# Single changes to a minibinder for a Brevibacterium protein

The target is a gluconate 2-dehydrogenase subunit 3 family protein from Brevibacterium.

Target sequence: MATQPQHSTTDRSSGEGIGFALLEAVFATTPADRAPDADTDVVHRLETFHETYPNVGDDLQALINLGEAPVREVMGEDMMAGRLKSEALMDAAMSFANLDPRVSTAADAAAHSRADLEAAYTAVPGLGAGTFEQFLSRLGLPGSEG

Starting binder sequence: SLSIAQQRLLMYDEYWKDTEKELLEKIKTSKSEKERKRAEKTLEISRKNYIEETKKIRAAIAAE

Structure prediction before any mutation:
Amino acid sequence: MATQPQHSTTDRSSGEGIGFALLEAVFATTPADRAPDADTDVVHRLETFHETYPNVGDDLQALINLGEAPVREVMGEDMMAGRLKSEALMDAAMSFANLDPRVSTAADAAAHSRADLEAAYTAVPGLGAGTFEQFLSRLGLPGSEG
Amino acid sequence: SLSIAQQRLLMYDEYWKDTEKELLEKIKTSKSEKERKRAEKTLEISRKNYIEETKKIRAAIAAE
């Protein structure tokens, strides 16, 4: 089957999985001390990750079980708030998975208010309100249009 | 106040407690052998992940 064009299928009903949304929010930020073309490298690494680990995109338990090291191997060793972004990603995945009711998929997140989701996200050092808006947009929750 | 590593350990402990409970219940109530085997495999992987990651985190705390 032919691959579907991304531009023509970016509606909210097909939103990204919560693992991919977190990955993109965590790794899209560029440290001030990085080379100017580092954003191009991040885009390619994101594509590689999506191709290598498609099964963790909407399954936070699978992402946590994949572990920090495989993420770091693909996404690199960039730092956030005094530790690796790959570690921050795992912390974010667990913050959502530790919600009650548990959030493992994007669909699970619908049981929670925006405030609950923002609190879980921003509990991780380095993750703030700015990237939370981008994360939430990528997640594509039903009824999240405000 | 807790260091980042100490906070991570608490998060892993909570995650493992909830995950073990959930998977053991799924194993007990599985409708098919296929689903039960999948849950058992997932539990094994999750336990290994918890042991490995908390070992690293405890080493990091000890180095503080």
């Amino acid at each position: 089957m032919a691959t579907q064009p991304q531009h023509s299928t970016t509606d909210r009903s097909s939103g990204e999985g919560i693992g991919f949304a977190l990955l993109e929010a965590v790794f899209a930020t560029t440290p001030a001390d990085r080379a100017p073309d580092a954003d191009t490298d991040v885009v390619h690494r994101l594509e590689t990750f999506h191709e290598t680990y498609p099964n963790v995109g909407d399954d936070l338990q699978a992402l946590i079980n994949l572990g920090e090291a495989p993420v770091r191997e693909v996404m690199g060793e960039d730092m956030m708030a005094g530790r690796l972004k790959s570690e921050a990603l795992m912390d974010a995945a667990m913050s959502f998975a530790n919600l009650d009711p548990r959030v493992s998929t994007a669909a699970d997140a619908a049981a929670h208010s925006r405030a609950d989701l923002e609190a879980a996200y921003t509990a991780v050092p380095g993750l703030g309100a700015g990237t939370f808006e981008q994360f939430l947009s990528r997640l594509g929750l039903p009824g999240s249009e405000g | 106040s807790l260091s980042i590593a100490q906070q991570r350990l608490l998060m892993y402990d909570e995650y493992w407690k909830d995950t073990e409970k959930e998977l053991l219940e799924k194993i007990k109530t599985s409708k098919s052998e296929k689903e039960r085997k999948r849950a058992e495999k997932t539990l094994e992987i999750s336990r290994k992940n918890y042991i490995e990651e908390t070992k690293k985190i405890r080493a990091a705390i000890a180095a503080e």

All structures here, and the effect of each sequence change, are computed predictions rather than measurements.

## Methionine 11 to arginine

Owing to the change of methionine 11 to arginine, the complex is predicted to weaken sharply. Met11, in the binder's first helix, packs against the target's Asp91 and Met94 and makes a backbone hydrogen bond to Asn98. With arginine, the binder has no reliable placement on the target. Nearby Asp91 might seem a natural partner, but the spot probably needs a nonpolar side chain, and partly burying a charge is costly.

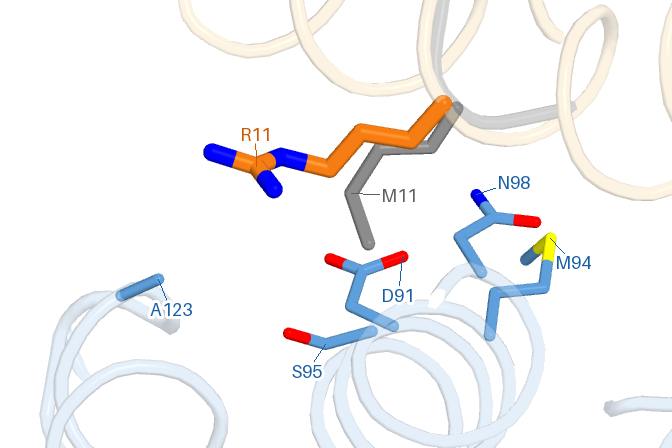
Methionine 11 (gray) to arginine (orange), with the variant overlaid on the parent's pose and target residues Asp91, Met94, Ser95, Asn98 and Ala123 in blue. The close-ups each come from a single predicted structure, whose polar contacts are dashed; the text counts only contacts that most of the models share.

## Serine 46 to alanine

Changing serine 46 to alanine is worth a look because it hardly moves predicted binding. Ser46, in the binder's second helix, hydrogen bonds to the target's Asn65. Alanine lacks the hydroxyl and only grazes that residue, while the binder's Ile4 picks up a contact with the target's Pro125. The hydrogen bond appears dispensable, but with no clear gain, serine stays.

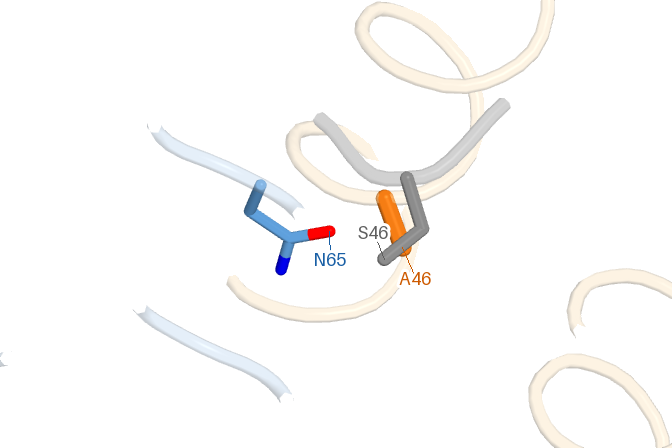
Serine 46 to alanine, beside the target's Asn65.

## Serine 46 to threonine

Against the parent sequence, changing serine 46 to threonine is predicted to give a much poorer binder. Threonine keeps a hydroxyl that could in principle reach the target's Asn65, yet no dependable pose emerges. Its extra methyl group may crowd the site, and its branch close to the backbone is also less comfortable in a helix.

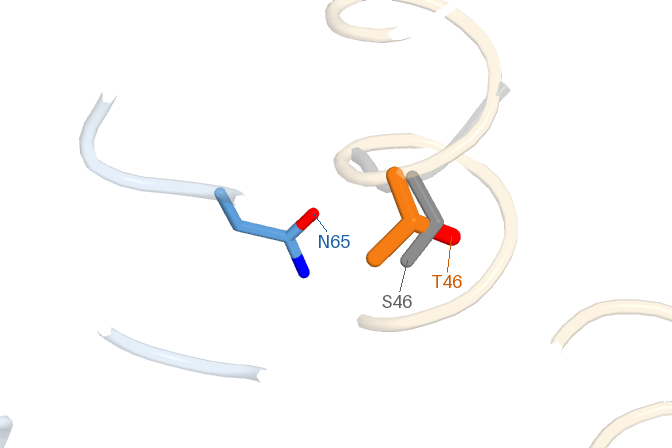
Serine 46 to threonine, overlaid on the parent's pose near the target's Asn65.

## Serine 46 to tyrosine

With serine 46 changed to tyrosine, the modelled complex weakens greatly. The short hydrogen bond donor facing the target's Asn65 gives way to a large ring, and the binder's position becomes uncertain. Tyrosine's hydroxyl sits much farther from the backbone, and the ring probably needs more room than is available.

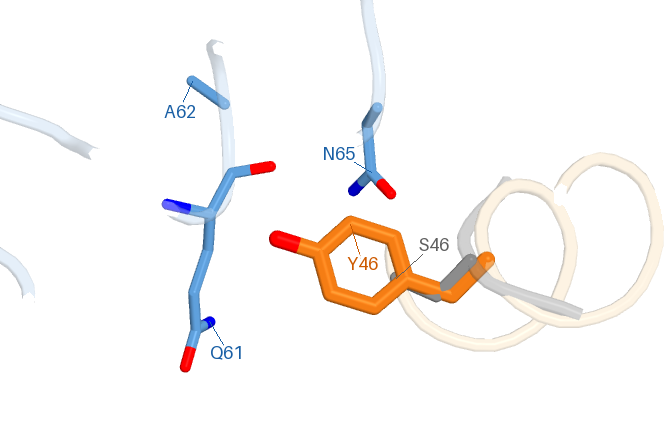
Serine 46 to tyrosine, overlaid on the parent's pose near the target's Gln61, Ala62 and Asn65.

## Aspartate 18 to leucine

Changing aspartate 18 to leucine improves predicted binding to the target. Asp18, in the binder's first helix, only brushes the target's Arg102, so its charge seems to earn little. Leucine instead packs against the target's Asn98. It also favors helices more than aspartate does, so both packing and a steadier helix may contribute. This variant becomes the parent sequence.

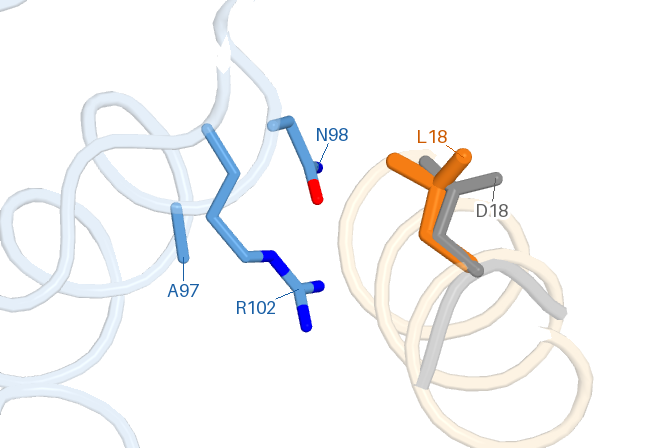
Aspartate 18 to leucine, with the target's Ala97, Asn98 and Arg102.

## Methionine 11 to arginine, with Leu18

Compared with the new parent sequence, changing methionine 11 to arginine is expected to leave a far poorer binder. Met11 now packs on the target's Ser95 as well as Asp91 and Met94, and retains its backbone hydrogen bond to Asn98. Arginine again yields no trustworthy pose, so Leu18 does not make up for the apparent mismatch.

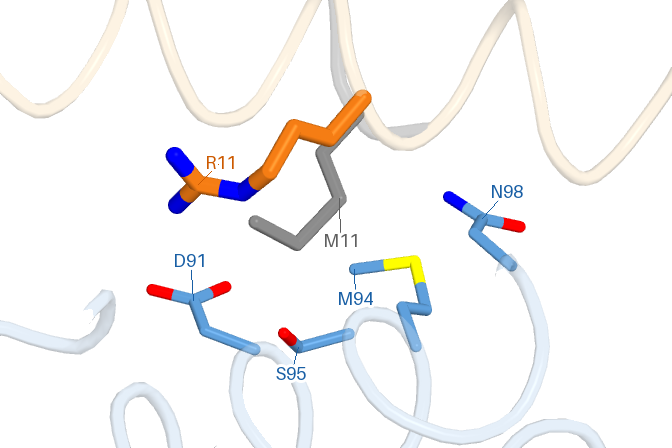
Methionine 11 to arginine, overlaid on the parent's pose among the target's Asp91, Met94, Ser95 and Asn98.

## Arginine 8 to tyrosine

Owing to the change of arginine 8 to tyrosine, the predicted complex becomes much weaker. Arg8, in the binder's first helix, lies against the target's Glu87 and Asp91 and forms salt bridges with both. Tyrosine offers bulk but no positive charge, and the binder no longer settles convincingly. Pairing with these acids is probably one of its anchors.

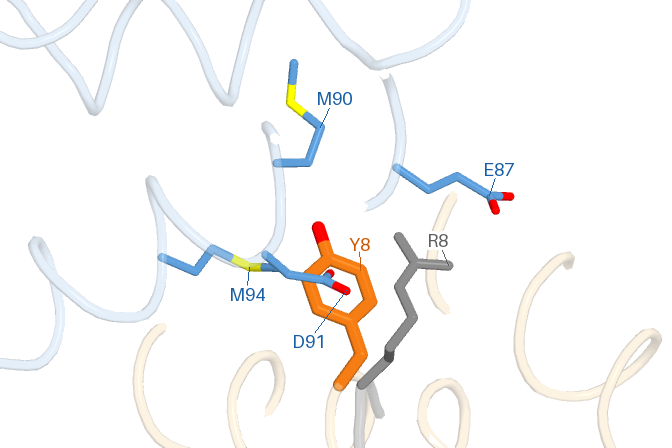
Arginine 8 to tyrosine, overlaid on the parent's pose near the target's Glu87, Met90, Asp91 and Met94.

## Serine 30 to alanine

Changing serine 30 to alanine leaves predicted binding about where it was. This residue sits in a binder loop, and neither side chain makes a lasting contact with the target. A small swap away from the interface has little to act on, and the parent sequence keeps serine.

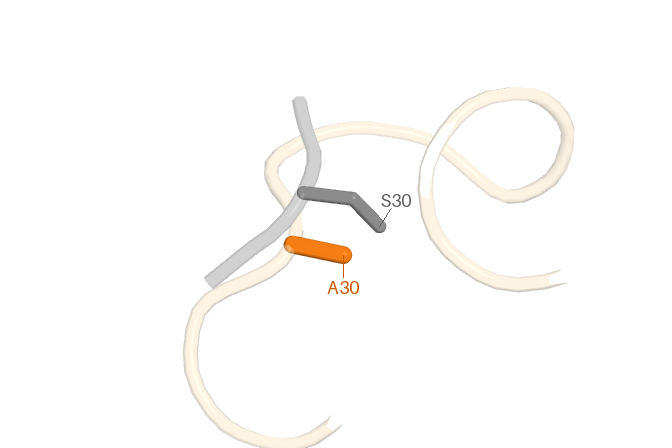
Serine 30 to alanine, with no target residue close enough to be drawn.

## Serine 46 to tyrosine, with Leu18

Against the parent sequence, changing serine 46 to tyrosine is predicted to make a much worse binder. This time there is a pose to inspect, in which the ring packs on the target's Asn65 and Leu66 in place of serine's hydrogen bond to Asn65. Meanwhile, the binder's Glu22 loses a hydrogen bond to the target's Gln61, and its Ile45 comes off Asn65. Accommodating the ring seems to disturb the surrounding fit.

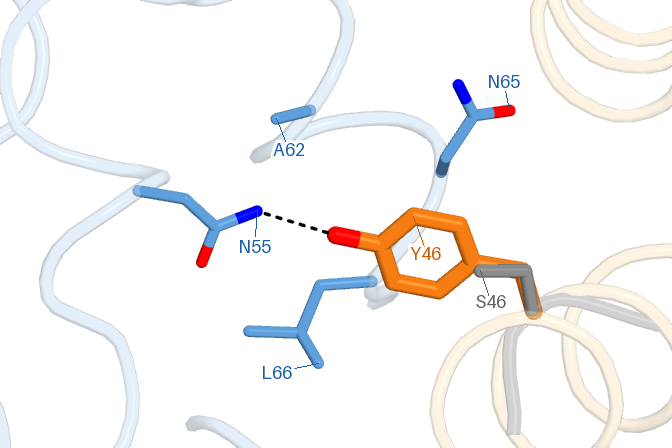
Serine 46 to tyrosine, with the parent binder overlaid on the new pose near the target's Asn55, Ala62, Asn65 and Leu66.

## Serine 46 to alanine, with Leu18

After serine 46 is changed to alanine, the modelled complex holds about as well as before. The hydrogen bond to the target's Asn65 again shrinks to a glancing contact. The binder's Ile45 also stops packing on Asn65, while its Tyr15 gains a hydrogen bond to that residue. Small size appears to matter more than the hydroxyl here. Alanine is not carried forward.

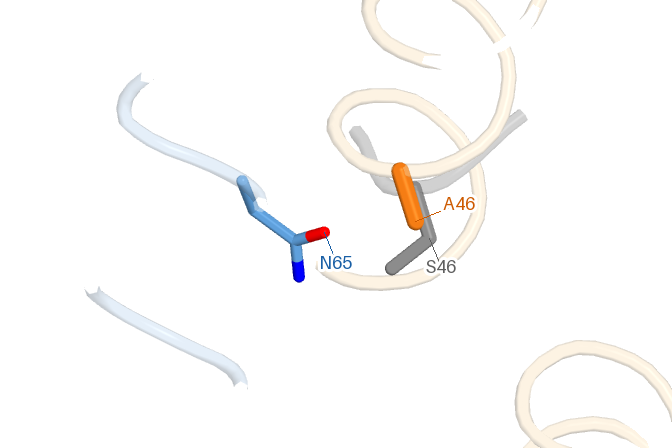
Serine 46 to alanine in the Leu18 binder, beside the target's Asn65.

## Tyrosine 12 to tryptophan

Changing tyrosine 12 to tryptophan has little effect on predicted binding. Tyr12, in the binder's first helix, packs on the target's Met94. The larger ring keeps that contact and reaches the target's Ile64 too. Either aromatic seems to suit this nonpolar surface, but the added contact brings no clear benefit, so tyrosine remains.

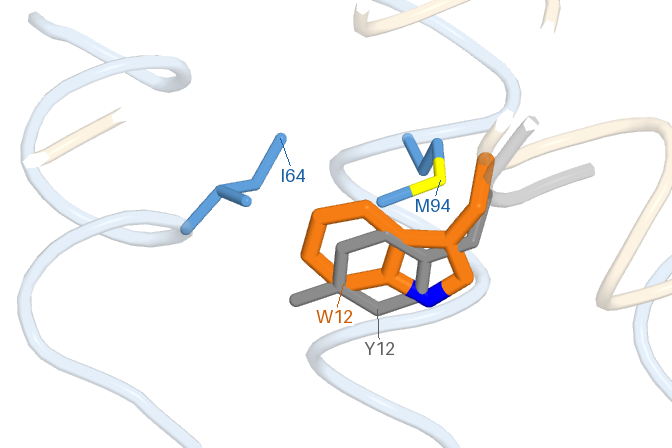
Tyrosine 12 to tryptophan, with the target's Ile64 and Met94.

## Tyrosine 12 to asparagine

Relative to the parent sequence, changing tyrosine 12 to asparagine is predicted to leave a far weaker binder. The ring that rested on the target's Met94 is gone, and no convincing arrangement of the complex is found. Asparagine is short and polar, so it probably cannot cover the methionine as tyrosine and tryptophan do.

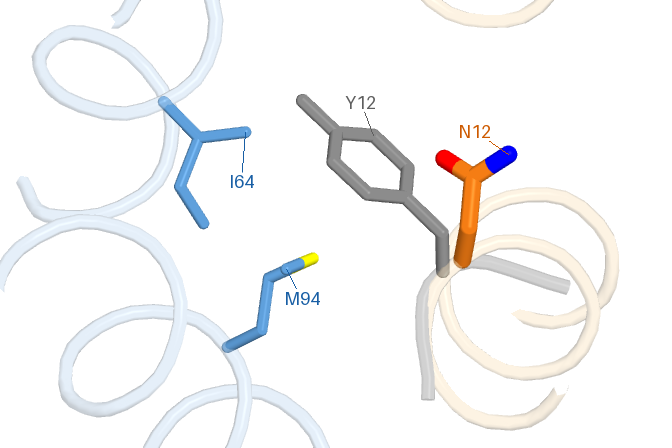
Tyrosine 12 to asparagine, overlaid on the parent's pose near the target's Ile64 and Met94.

## Methionine 11 to phenylalanine

Owing to the change of methionine 11 to phenylalanine, the complex is predicted to strengthen. Phe11 keeps methionine's packing on the target's Asp91, Met94 and Ser95 and the backbone hydrogen bond to Asn98, and extends to Ala123 and Val124. Elsewhere, the binder's Ile4 gains contact with the target's Arg83, while its Asn49 loses a hydrogen bond to the backbone of the target's Ile64.

A broad, rigid, nonpolar ring likely fills this site better than methionine, without the charge that arginine brings. This variant, carrying both Phe11 and Leu18, becomes the parent sequence.

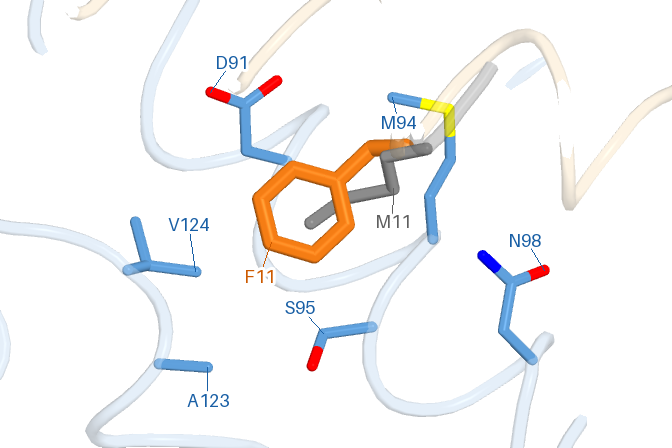
Methionine 11 to phenylalanine, among the target's Asp91, Met94, Ser95, Asn98, Ala123 and Val124.

## Isoleucine 4 to alanine

Changing isoleucine 4 to alanine severely impairs predicted binding. Ile4, near the start of the binder's first helix, packs against Arg83 and Pro125, both in target loops. Alanine loses Pro125 and scarcely reaches Arg83. A lone methyl group is probably too small to hold this end of the helix against the target.

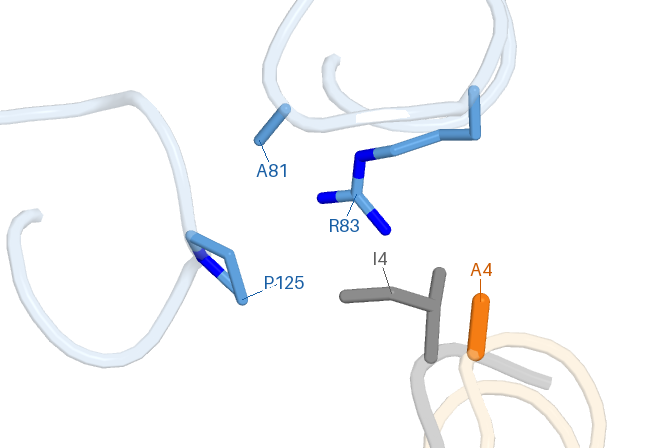
Isoleucine 4 to alanine, with the target's Ala81, Arg83 and Pro125.

## Isoleucine 4 to valine

Against the parent sequence, changing isoleucine 4 to valine is predicted to leave the binder essentially unchanged. Valine, one carbon smaller, also loses the target's Pro125 but still packs on Arg83. Set beside alanine, this suggests that nonpolar bulk against Arg83 matters more than reaching Pro125. Isoleucine is retained.

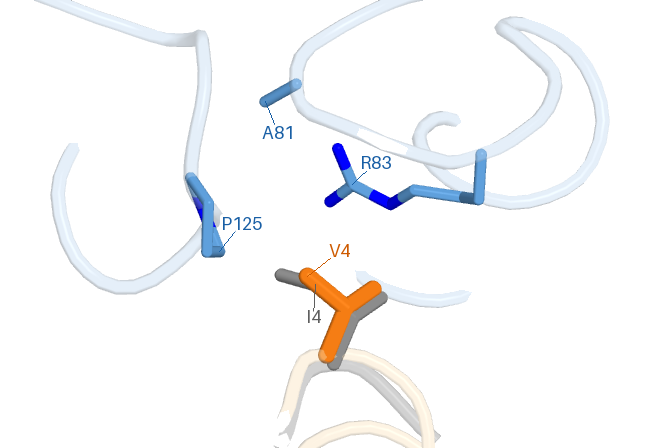
Isoleucine 4 to valine, with the target's Ala81, Arg83 and Pro125.

## Serine 46 to asparagine

With serine 46 changed to asparagine, the computed complex weakens dramatically. An amide could in principle replace serine's hydrogen bond to the target's Asn65, but the binder finds no reliable pose. As with threonine and tyrosine, the ability to hydrogen bond apparently cannot offset the extra size.

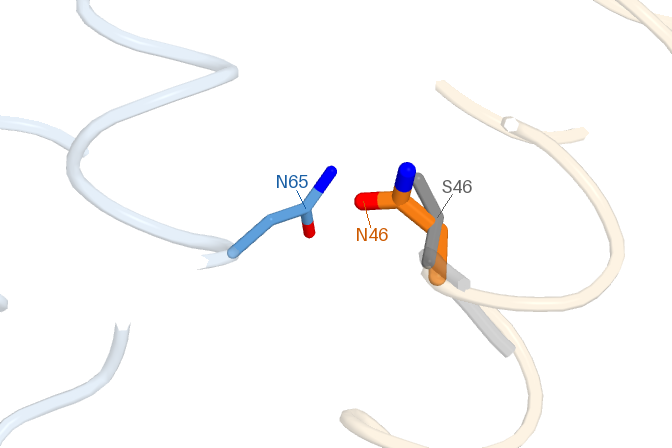
Serine 46 to asparagine, overlaid on the parent's pose near the target's Asn65.

## Serine 46 to isoleucine

Changing serine 46 to isoleucine greatly reduces predicted binding. Isoleucine packs on the target's Asn65 instead of hydrogen bonding to it, and the target's Gln61 trades its hydrogen bond with the binder's Glu22 for one with Tyr15. These modest shifts do not by themselves explain so large a drop, though it fits the pattern of every larger side chain tried here.

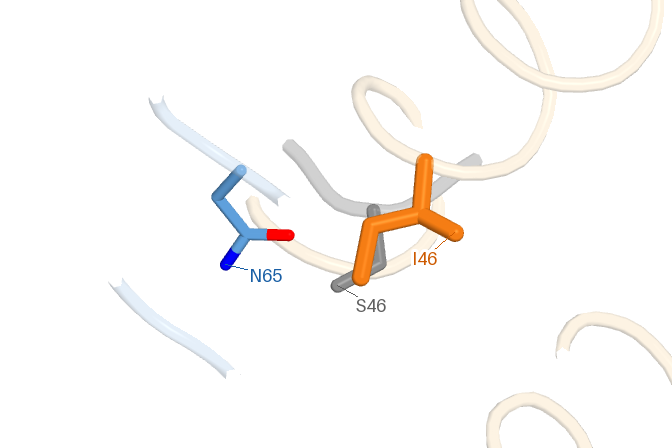
Serine 46 to isoleucine, beside the target's Asn65.

## What this target wants from a binder

The best design carries two changes, aspartate 18 to leucine and methionine 11 to phenylalanine. It is predicted to bind far better than the starting binder, with a confidently modelled interface.

Final binder sequence: SLSIAQQRLLFYDEYWKLTEKELLEKIKTSKSEKERKRAEKTLEISRKNYIEETKKIRAAIAAE

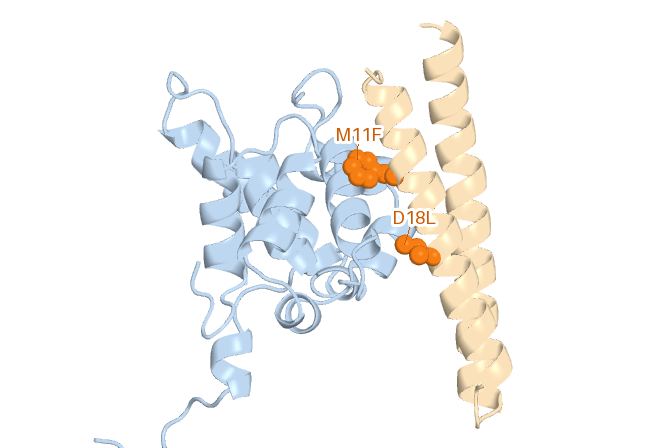
The whole final complex, with the target in pale blue, the binder in pale orange and the side chains that differ from the start as orange spheres.

The predictions favor a binder whose first helix carries most of the interface. Position 11 does best with a large nonpolar ring reaching from the target's Met94 to Ala123 and Val124. Position 12 suits an aromatic over Met94, position 18 a leucine against Asn98, and position 4 an isoleucine or valine against Arg83. Arginine at position 8 supplies the positive charge for the target's Glu87 and Asp91. On the second helix, position 46 is best kept as small as serine or alanine, facing the target's Asn65.

Other binder residues contribute contacts but were never varied, so their preferences are unknown. Tyr15 packs on the target's Gln61, Ile64, Met94 and Ala97, Glu14 on Asn98, and Ile45 on Asn65. Thr19 and Glu22 make polar contacts with the target's Arg102, and Glu22 also hydrogen bonds to Gln61.

The predictions argue against arginine at position 11, trading the charge at position 8 for a ring, a short polar residue at 12, and trimming position 4 to alanine. They also disfavor every side chain larger than serine tried at position 46, even those that make new contacts.